The target is plasmid maintenance system killer protein, the toxin of a bacterial toxin-antitoxin pair. The site is a mostly helical surface with adjoining loops, and the binder is an antibody Fv. Every structure and binding effect described here is computed, and none has been measured.

Target sequence: MIKSWKHKGLQRFFETGSASGVNPNHVKRLRMRLQVIDQAEIIDDINLAGYRLHQLQGDRADTWSVSVSGNWRITFEFRDGDAYILNYEDYH

Starting design: VH: QVQLVQSGAEVKKPGASVKVSCKASGYTFTDGTMNWVRQATGQGLEWMGWIYPGKGMTGYAQKFQGRVTMTRNTSISTAYMELSSLRSEDTAVYYCARLSFDVDDDDLDYWGQGTTVTVSS VL: QSVLTQPPSVSAAPGQKVTISCSGSSSIIDRYKISWYQQLPGTAPKLLIYDNNKRPSGIPDRFSGSKSGTSATLGITGLQTGDEADYYCGTVLMSGRFYNVFGGGTKLTVL

Here is the predicted structure of the unmutated complex.
Amino acid sequence: MIKSWKHKGLQRFFETGSASGVNPNHVKRLRMRLQVIDQAEIIDDINLAGYRLHQLQGDRADTWSVSVSGNWRITFEFRDGDAYILNYEDYH
Amino acid sequence: QVQLVQSGAEVKKPGASVKVSCKASGYTFTDGTMNWVRQATGQGLEWMGWIYPGKGMTGYAQKFQGRVTMTRNTSISTAYMELSSLRSEDTAVYYCARLSFDVDDDDLDYWGQGTTVTVSS
Amino acid sequence: QSVLTQPPSVSAAPGQKVTISCSGSSSIIDRYKISWYQQLPGTAPKLLIYDNNKRPSGIPDRFSGSKSGTSATLGITGLQTGDEADYYCGTVLMSGRFYNVFGGGTKLTVL
């Protein structure tokens, strides 16, 4: 289950459907990726085609990344079937 | 092009189960959800649930929880909907419909031809 | 329980314009993208309008969509007898889970 958020717009989108804090072109992909993350019991449950699931390196090694579109990512920590500190980031 | 081809009409008795198939072609089967929608004669559209073919994840409408099972076989690009403990009220046309993950599509853009299920004693 | 409300029927003469409403709360209509589906007699529904006002390829421009406040509207100009069908509005709601919802449908009669 998703237990905590860093990105308030992403949290509002998940909880209420309001897209005001996210890119409207990502809405469909965000819906499905958040649902997958919320239902996952093990990290491999998130390892889907096109998600490009990978663990970040260095000081972010506790963090996983899922691709949304282009350079946009959902990042999160994952422990014992729960996801934490969900963020929505553009990597440049 | 995108096509959804459903299995043929079914006649069932109360208490039986029915399993309807929906074969997809013309797109990558894991690039969306397959949705099931039914319509009783002279009635509106009733959404039943979705399946994501990638991992087989599902979301069911509360009305059908415990009676519906949605599955798929990705090797033949086919989705299935099974409805158990059938009643006369389940007599309807059952449709599969695609919701694409493409960024410009937010709708049920392609529909199967429908499968008539008749529940009678 | 109906999240989206439509009139049960509308009618107009060939060549005229008709509108079909889809009413809901402002938290639904303003927040979510509205789609419209056409169901000709004896056939499966077909996507007619998506993303509030966009037409799929092959849908003529006499079909239009708009929304404002608590209502979405399907407009049909130059009515033809072949437009006689049931029309449904729909959306995909999000509250931790995905839900597809439809309006109750509107029967268009072309007289």

The prefixes H: and L: mark the binder's heavy and light chains, and residues without a prefix belong to the target. Numbering runs sequentially along each chain and follows no antibody scheme. Each variant is built on the baseline, the best design so far.

Problem: What does tyrosine in place of L:Phe98, in CDR-L3, do?

Solution: The variant scores below the starting design. The swap adds a hydroxyl to the ring, but neither design docks in a reliable position, so contacts cannot explain the loss.

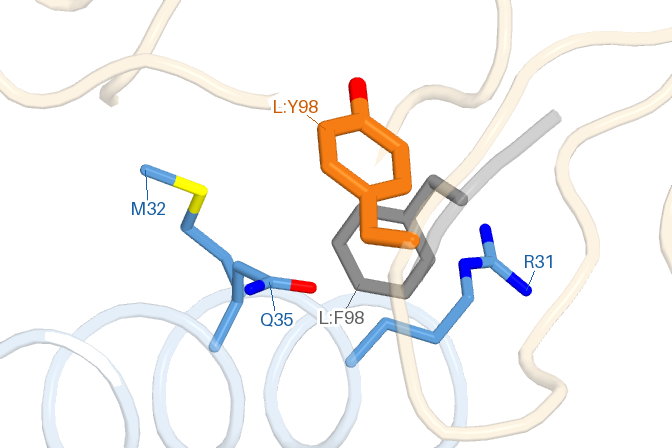
Tyrosine in place of L:Phe98, with the old side chain gray, the new one orange, and target Arg31, Met32 and Gln35 blue. These views use one predicted model apiece and draw its polar contacts as dashes; a bond that most other predictions lack is treated as absent in the text.

Problem: What about arginine in place of H:Phe101 in CDR-H3, with proline in place of L:Met94 in CDR-L3?

Solution: This pair comes out behind in the prediction. It trades an aromatic ring for a charge and constrains a loop backbone, while the binding mode stays uncertain.

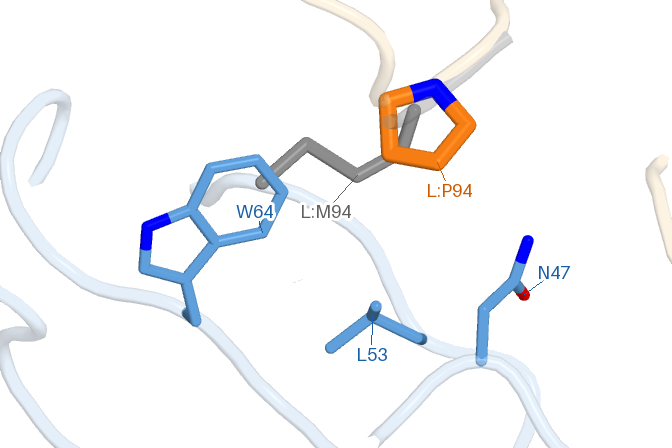
Proline in place of L:Met94, with target Asn47, Leu53 and Trp64 and the old binder overlaid on the new pose.

Problem: How does serine in place of H:Val103 in CDR-H3 fare alongside tyrosine in place of L:Met94?

Solution: Together they are expected to reduce affinity. One side chain becomes small and polar and the other aromatic, but the model cannot place either with confidence.

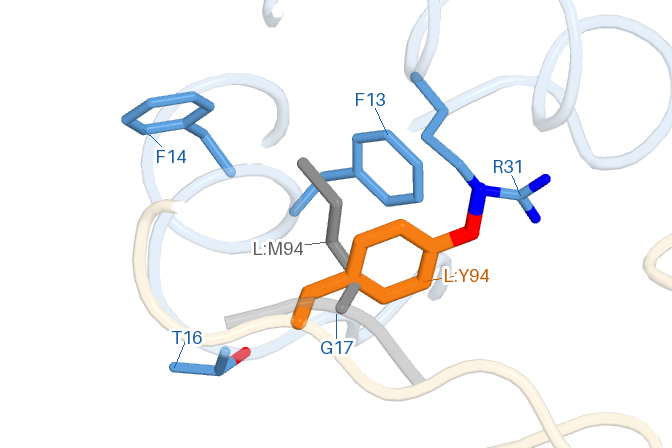
Tyrosine in place of L:Met94, with target Phe13, Phe14, Thr16, Gly17 and Arg31.

Problem: What follows from glutamine in place of H:Asp106 in CDR-H3 and tryptophan in place of L:Phe98?

Solution: The result scores below the baseline. Removing a negative charge and enlarging a ring leave the antibody's orientation unresolved.

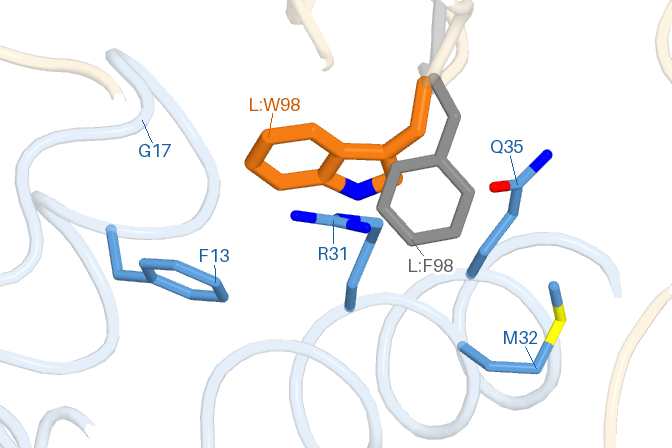
Tryptophan in place of L:Phe98, with target Phe13, Gly17, Arg31, Met32 and Gln35.

Problem: How do tryptophan in place of H:Phe101 and glutamate in place of L:Arg97, in CDR-L3, perform?

Solution: The prediction puts them behind. A larger aromatic arrives with a charge reversal, and there is no dependable interface from which to read either effect.

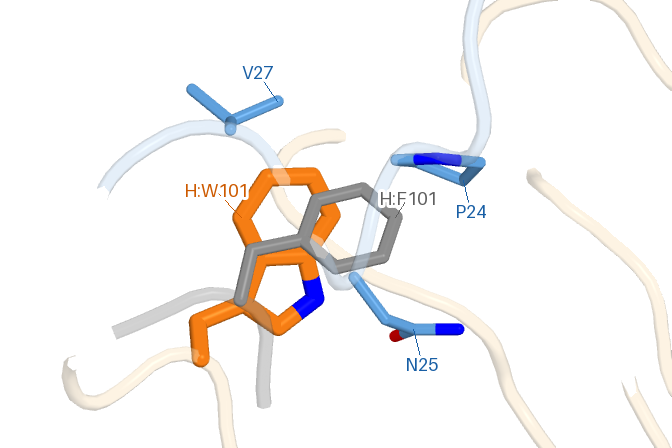
Tryptophan in place of H:Phe101, with target Pro24, Asn25 and Val27 and the old binder overlaid on the new pose.

Problem: What happens with alanine in place of H:Asp106 and asparagine in place of L:Gly96, in CDR-L3?

Solution: Predicted affinity falls. One loop loses an acid and the other a flexible glycine, but the docking is too uncertain to suggest a cause.

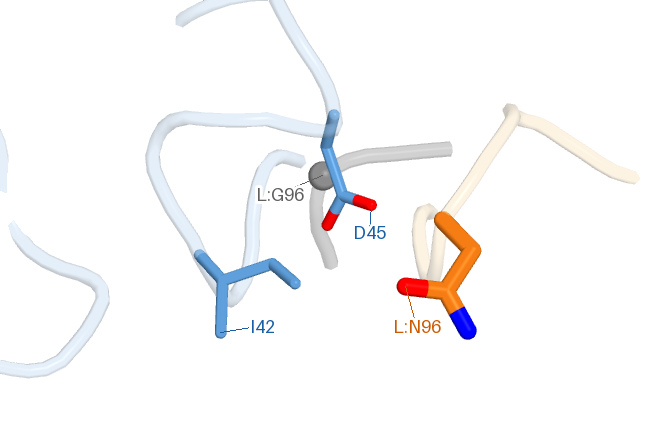
Asparagine in place of L:Gly96, with target Ile42 and Asp45 and the old binder overlaid on the new pose.

Problem: What about threonine in place of both H:Trp50 in CDR-H2 and L:Tyr32 in CDR-L1?

Solution: This variant scores below the starting design, which remains the baseline. Two large aromatics give way to small polar side chains without producing a well-defined complex.

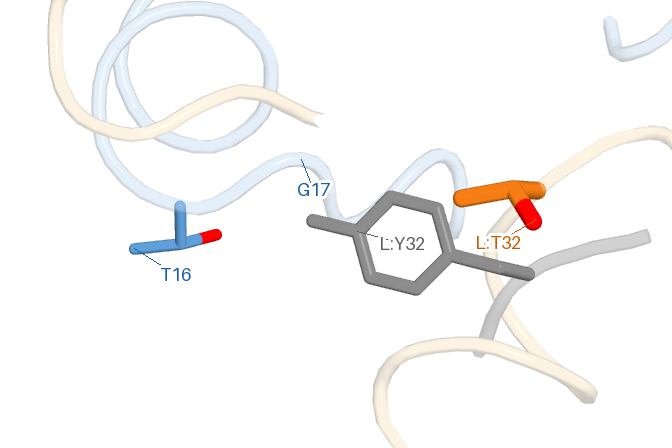
Threonine in place of L:Tyr32, with target Thr16 and Gly17.

Problem: How does leucine in place of H:Tyr52 in CDR-H2 fare with asparagine in place of L:Arg31 in CDR-L1?

Solution: The pair comes out far ahead in the prediction and becomes the baseline. The antibody now takes up a well-defined position, with H:Leu52 against target Leu48 and L:Asn31 against target Ala19. Leucine is smaller than tyrosine and wholly nonpolar, which may suit its hydrophobic neighbor, though this variant alone cannot divide the credit between the swaps.

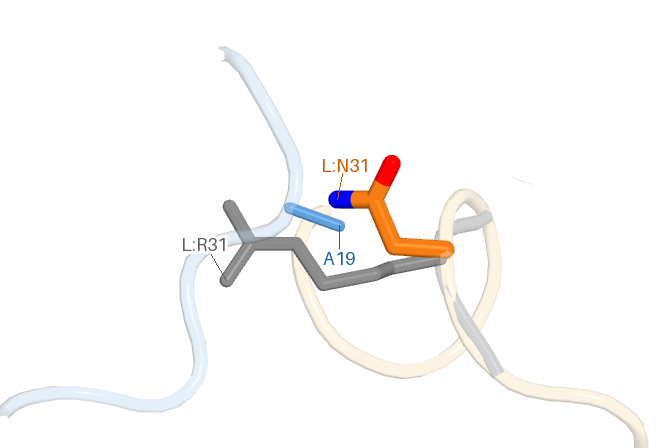
Asparagine in place of L:Arg31, with target Ala19 and the old binder overlaid on the new pose.

Problem: What does arginine in place of L:Asn31, a return to the starting residue, do?

Solution: It scores above the baseline and is carried forward. Where asparagine touched Ala19, the longer arginine hydrogen-bonds to the backbone of Thr16 and lies along Gly17 and Ser18. Elsewhere, H:Lys55 gains a hydrogen bond to the backbone of Asp44. These polar contacts plausibly account for the gain. The design now differs from the start only by H:Leu52, so that swap is enough for the large predicted improvement.

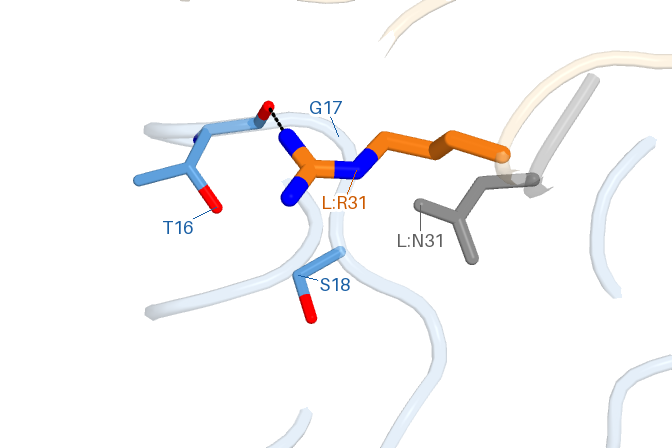
Arginine in place of L:Asn31, with target Thr16, Gly17 and Ser18 and the old binder overlaid on the new pose.

Problem: How does valine in place of H:Leu52 compare?

Solution: The swap is expected to reduce affinity, so leucine stays. In the baseline, leucine reaches both Met32 and Leu48, whereas valine keeps only Leu48. Valine is also hydrophobic, but with one carbon fewer it seems too short to span the patch.

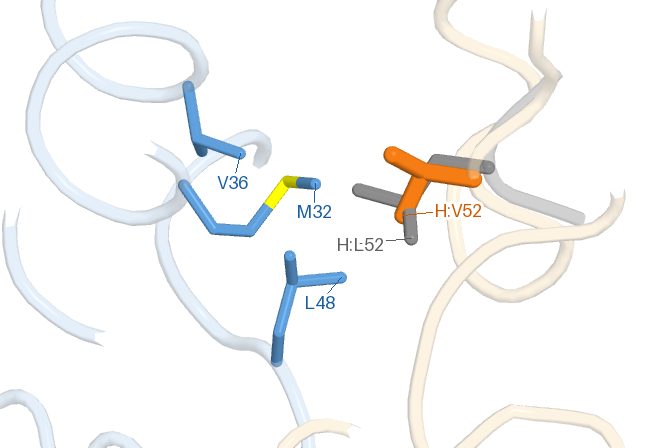
Valine in place of H:Leu52, with target Met32, Val36 and Leu48.

Problem: What follows from tyrosine in place of H:Leu52 and lysine in place of L:Tyr32?

Solution: The variant scores far below the baseline. Before the swaps, H:Leu52 rests on Met32 and Leu48 and L:Tyr32 on Gly17. Afterward, the complex has no reliable arrangement. Every design so far with H:Tyr52 shares that uncertainty, suggesting the ring fits poorly, although the lysine may also contribute.

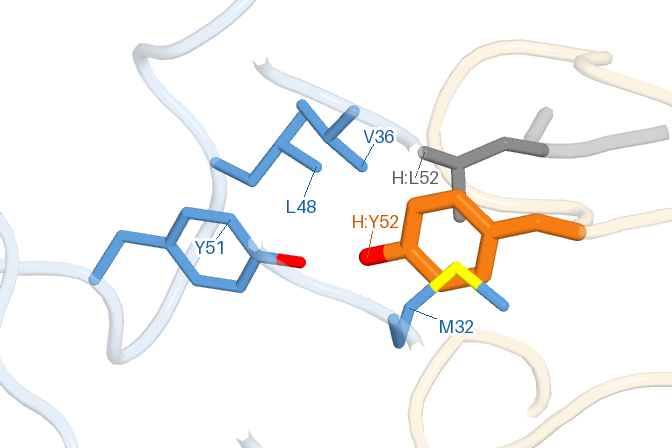
Tyrosine in place of H:Leu52, with target Met32, Val36, Leu48 and Tyr51.

Problem: What happens with asparagine in place of L:Arg97?

Solution: It comes out behind in the prediction. Both side chains merely graze Gln35, so the local contact explains little. Farther away, L:Arg31 leaves Thr16 and Gly17 for Ala19, Ser20 and Pro24, and H:Lys55 loses its bond to the Asp44 backbone. The new packing may not make up for the lost hydrogen bonds.

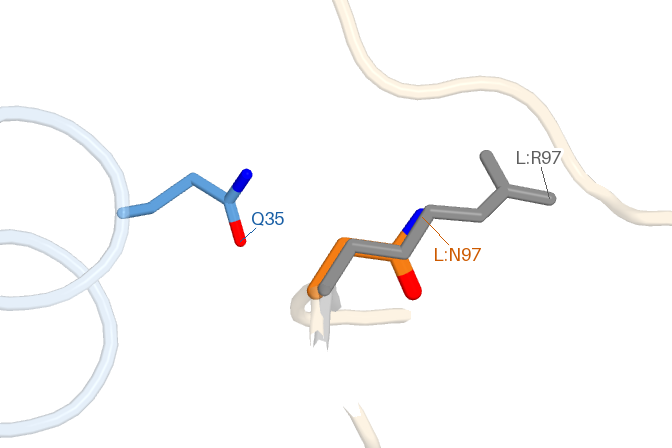
Asparagine in place of L:Arg97, with target Gln35.

Problem: How do histidine in place of L:Arg31 and asparagine in place of L:Gly96 perform?

Solution: Predicted affinity drops sharply. In the baseline, L:Arg31 bonds to the Thr16 backbone and L:Gly96 makes a backbone-to-backbone hydrogen bond with Phe14, but the variant cannot be placed with confidence. Histidine may lack arginine's reach, and asparagine may disturb a close approach that glycine allows. Either or both could be responsible.

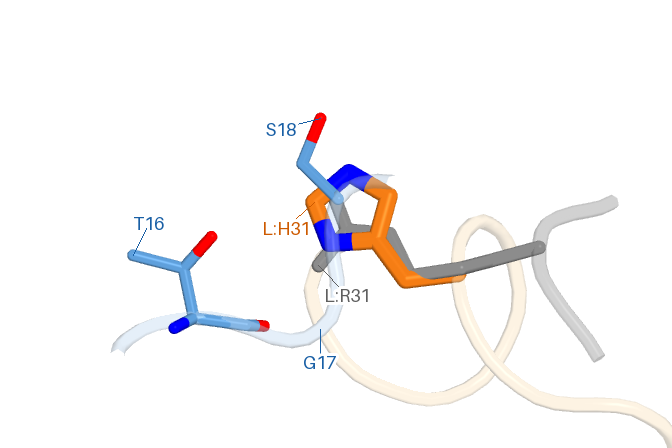
Histidine in place of L:Arg31, with target Thr16, Gly17 and Ser18.

Problem: What about phenylalanine in place of H:Trp50, with glutamine in place of H:Asp104 in CDR-H3?

Solution: This combination scores below the baseline. The smaller ring still meets Gln35, while H:Gln104 leans on Arg29 and lacks the bond that the aspartate's backbone made to Lys28. H:Asp107 gains a salt bridge with Lys28, and L:Arg31 shifts from Thr16 and Gly17 to Ala19 and the Val22 backbone. H:Lys55 again loses its bond to the Asp44 backbone, so the cost may lie in the wider rearrangement.

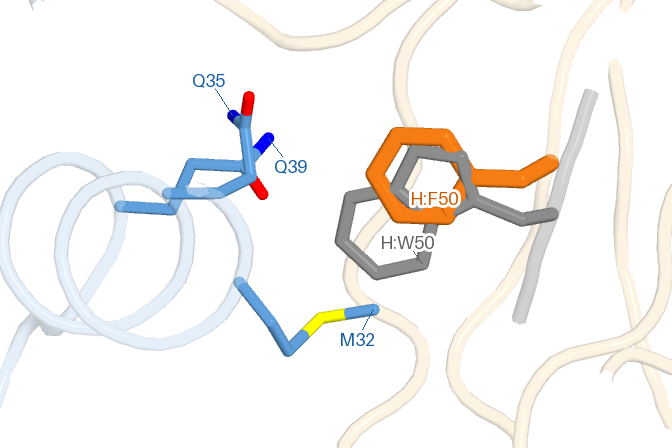
Phenylalanine in place of H:Trp50, with target Met32, Gln35 and Gln39.

Problem: What does asparagine in place of H:Thr33, in CDR-H1, do?

Solution: The prediction puts it behind, leaving the baseline unchanged. Threonine sits against Met32, which asparagine only brushes. H:Phe101 also loses contact with Met32, and L:Arg31 with Ser18. A polar amide is probably a poorer neighbor for methionine than threonine's methyl group.

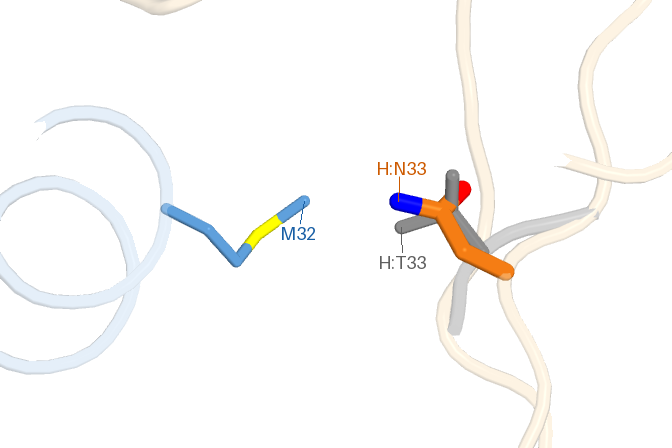
Asparagine in place of H:Thr33, with target Met32.

Problem: How does asparagine in place of both H:Leu99 and H:Val103, in CDR-H3, fare?

Solution: The pair is expected to enhance affinity and joins the baseline. Neither hydrophobic residue held a consistent target contact. Now H:Asn99 hydrogen-bonds to Lys28, as do the backbones of H:Asn103 and H:Ser100. A backbone bond to Gln35 passes from L:Phe98 to L:Gly96, while H:Thr33 leaves Met32 and H:Trp50 leaves Gln35. Surrounding the lysine with polar partners appears to outweigh the lost packing, though neither swap is tested alone.

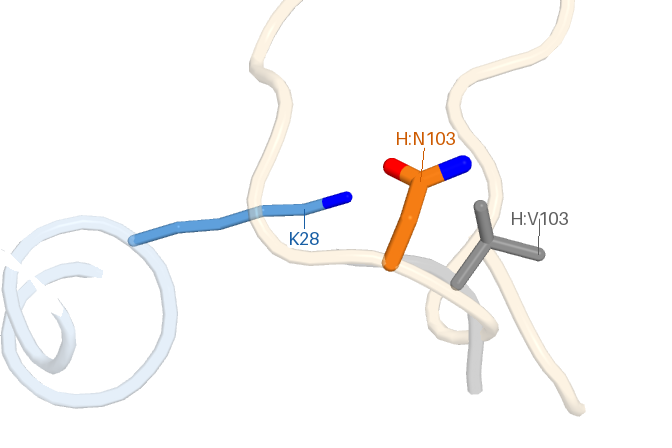
Asparagine in place of H:Val103, with target Lys28.

That variant is the best overall, scoring far above the start with a confidently predicted interface. It carries leucine in place of H:Tyr52 and asparagine in place of both H:Leu99 and H:Val103.

Final design: VH: QVQLVQSGAEVKKPGASVKVSCKASGYTFTDGTMNWVRQATGQGLEWMGWILPGKGMTGYAQKFQGRVTMTRNTSISTAYMELSSLRSEDTAVYYCARNSFDNDDDDLDYWGQGTTVTVSS VL: QSVLTQPPSVSAAPGQKVTISCSGSSSIIDRYKISWYQQLPGTAPKLLIYDNNKRPSGIPDRFSGSKSGTSATLGITGLQTGDEADYYCGTVLMSGRFYNVFGGGTKLTVL

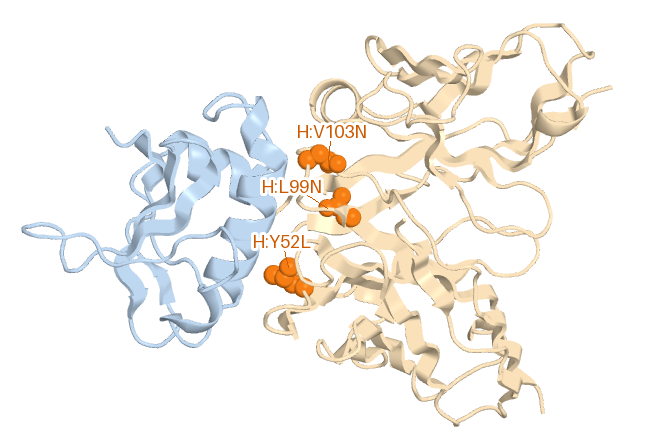
The final complex, with the target pale blue, the binder pale orange, and side chains that differ from the start as orange spheres.

Against this target, the predictions favor a medium-sized aliphatic side chain beside Leu48, as H:Leu52 provides. The rest of CDR-H2 extends that contact: H:Lys55 forms a salt bridge with Asp44, H:Met57 covers Val36, Gln39 and Asp45, and the H:Thr58 backbone bonds to Gln39.

In CDR-H3, they favor polar and acidic residues facing the target's basic helix. H:Asn99 and the loop's backbone engage Lys28, while H:Asp104 and H:Asp106 pair with target Arg29 and Arg31. On the light chain, they favor a long hydrogen-bond donor, L:Arg31, reaching the Thr16 backbone. Hydrophobic L:Val92, L:Met94 and L:Phe98 gather around target Arg31, and the L:Gly96 backbone bonds to Phe14 and Gln35.

The predictions argue against bulky tyrosine or short valine in place of H:Leu52, and against asparagine in place of H:Thr33, L:Arg31 or L:Arg97. They also disfavor combining L:His31 with L:Asn96, which alters residues that both bond to the target's backbone.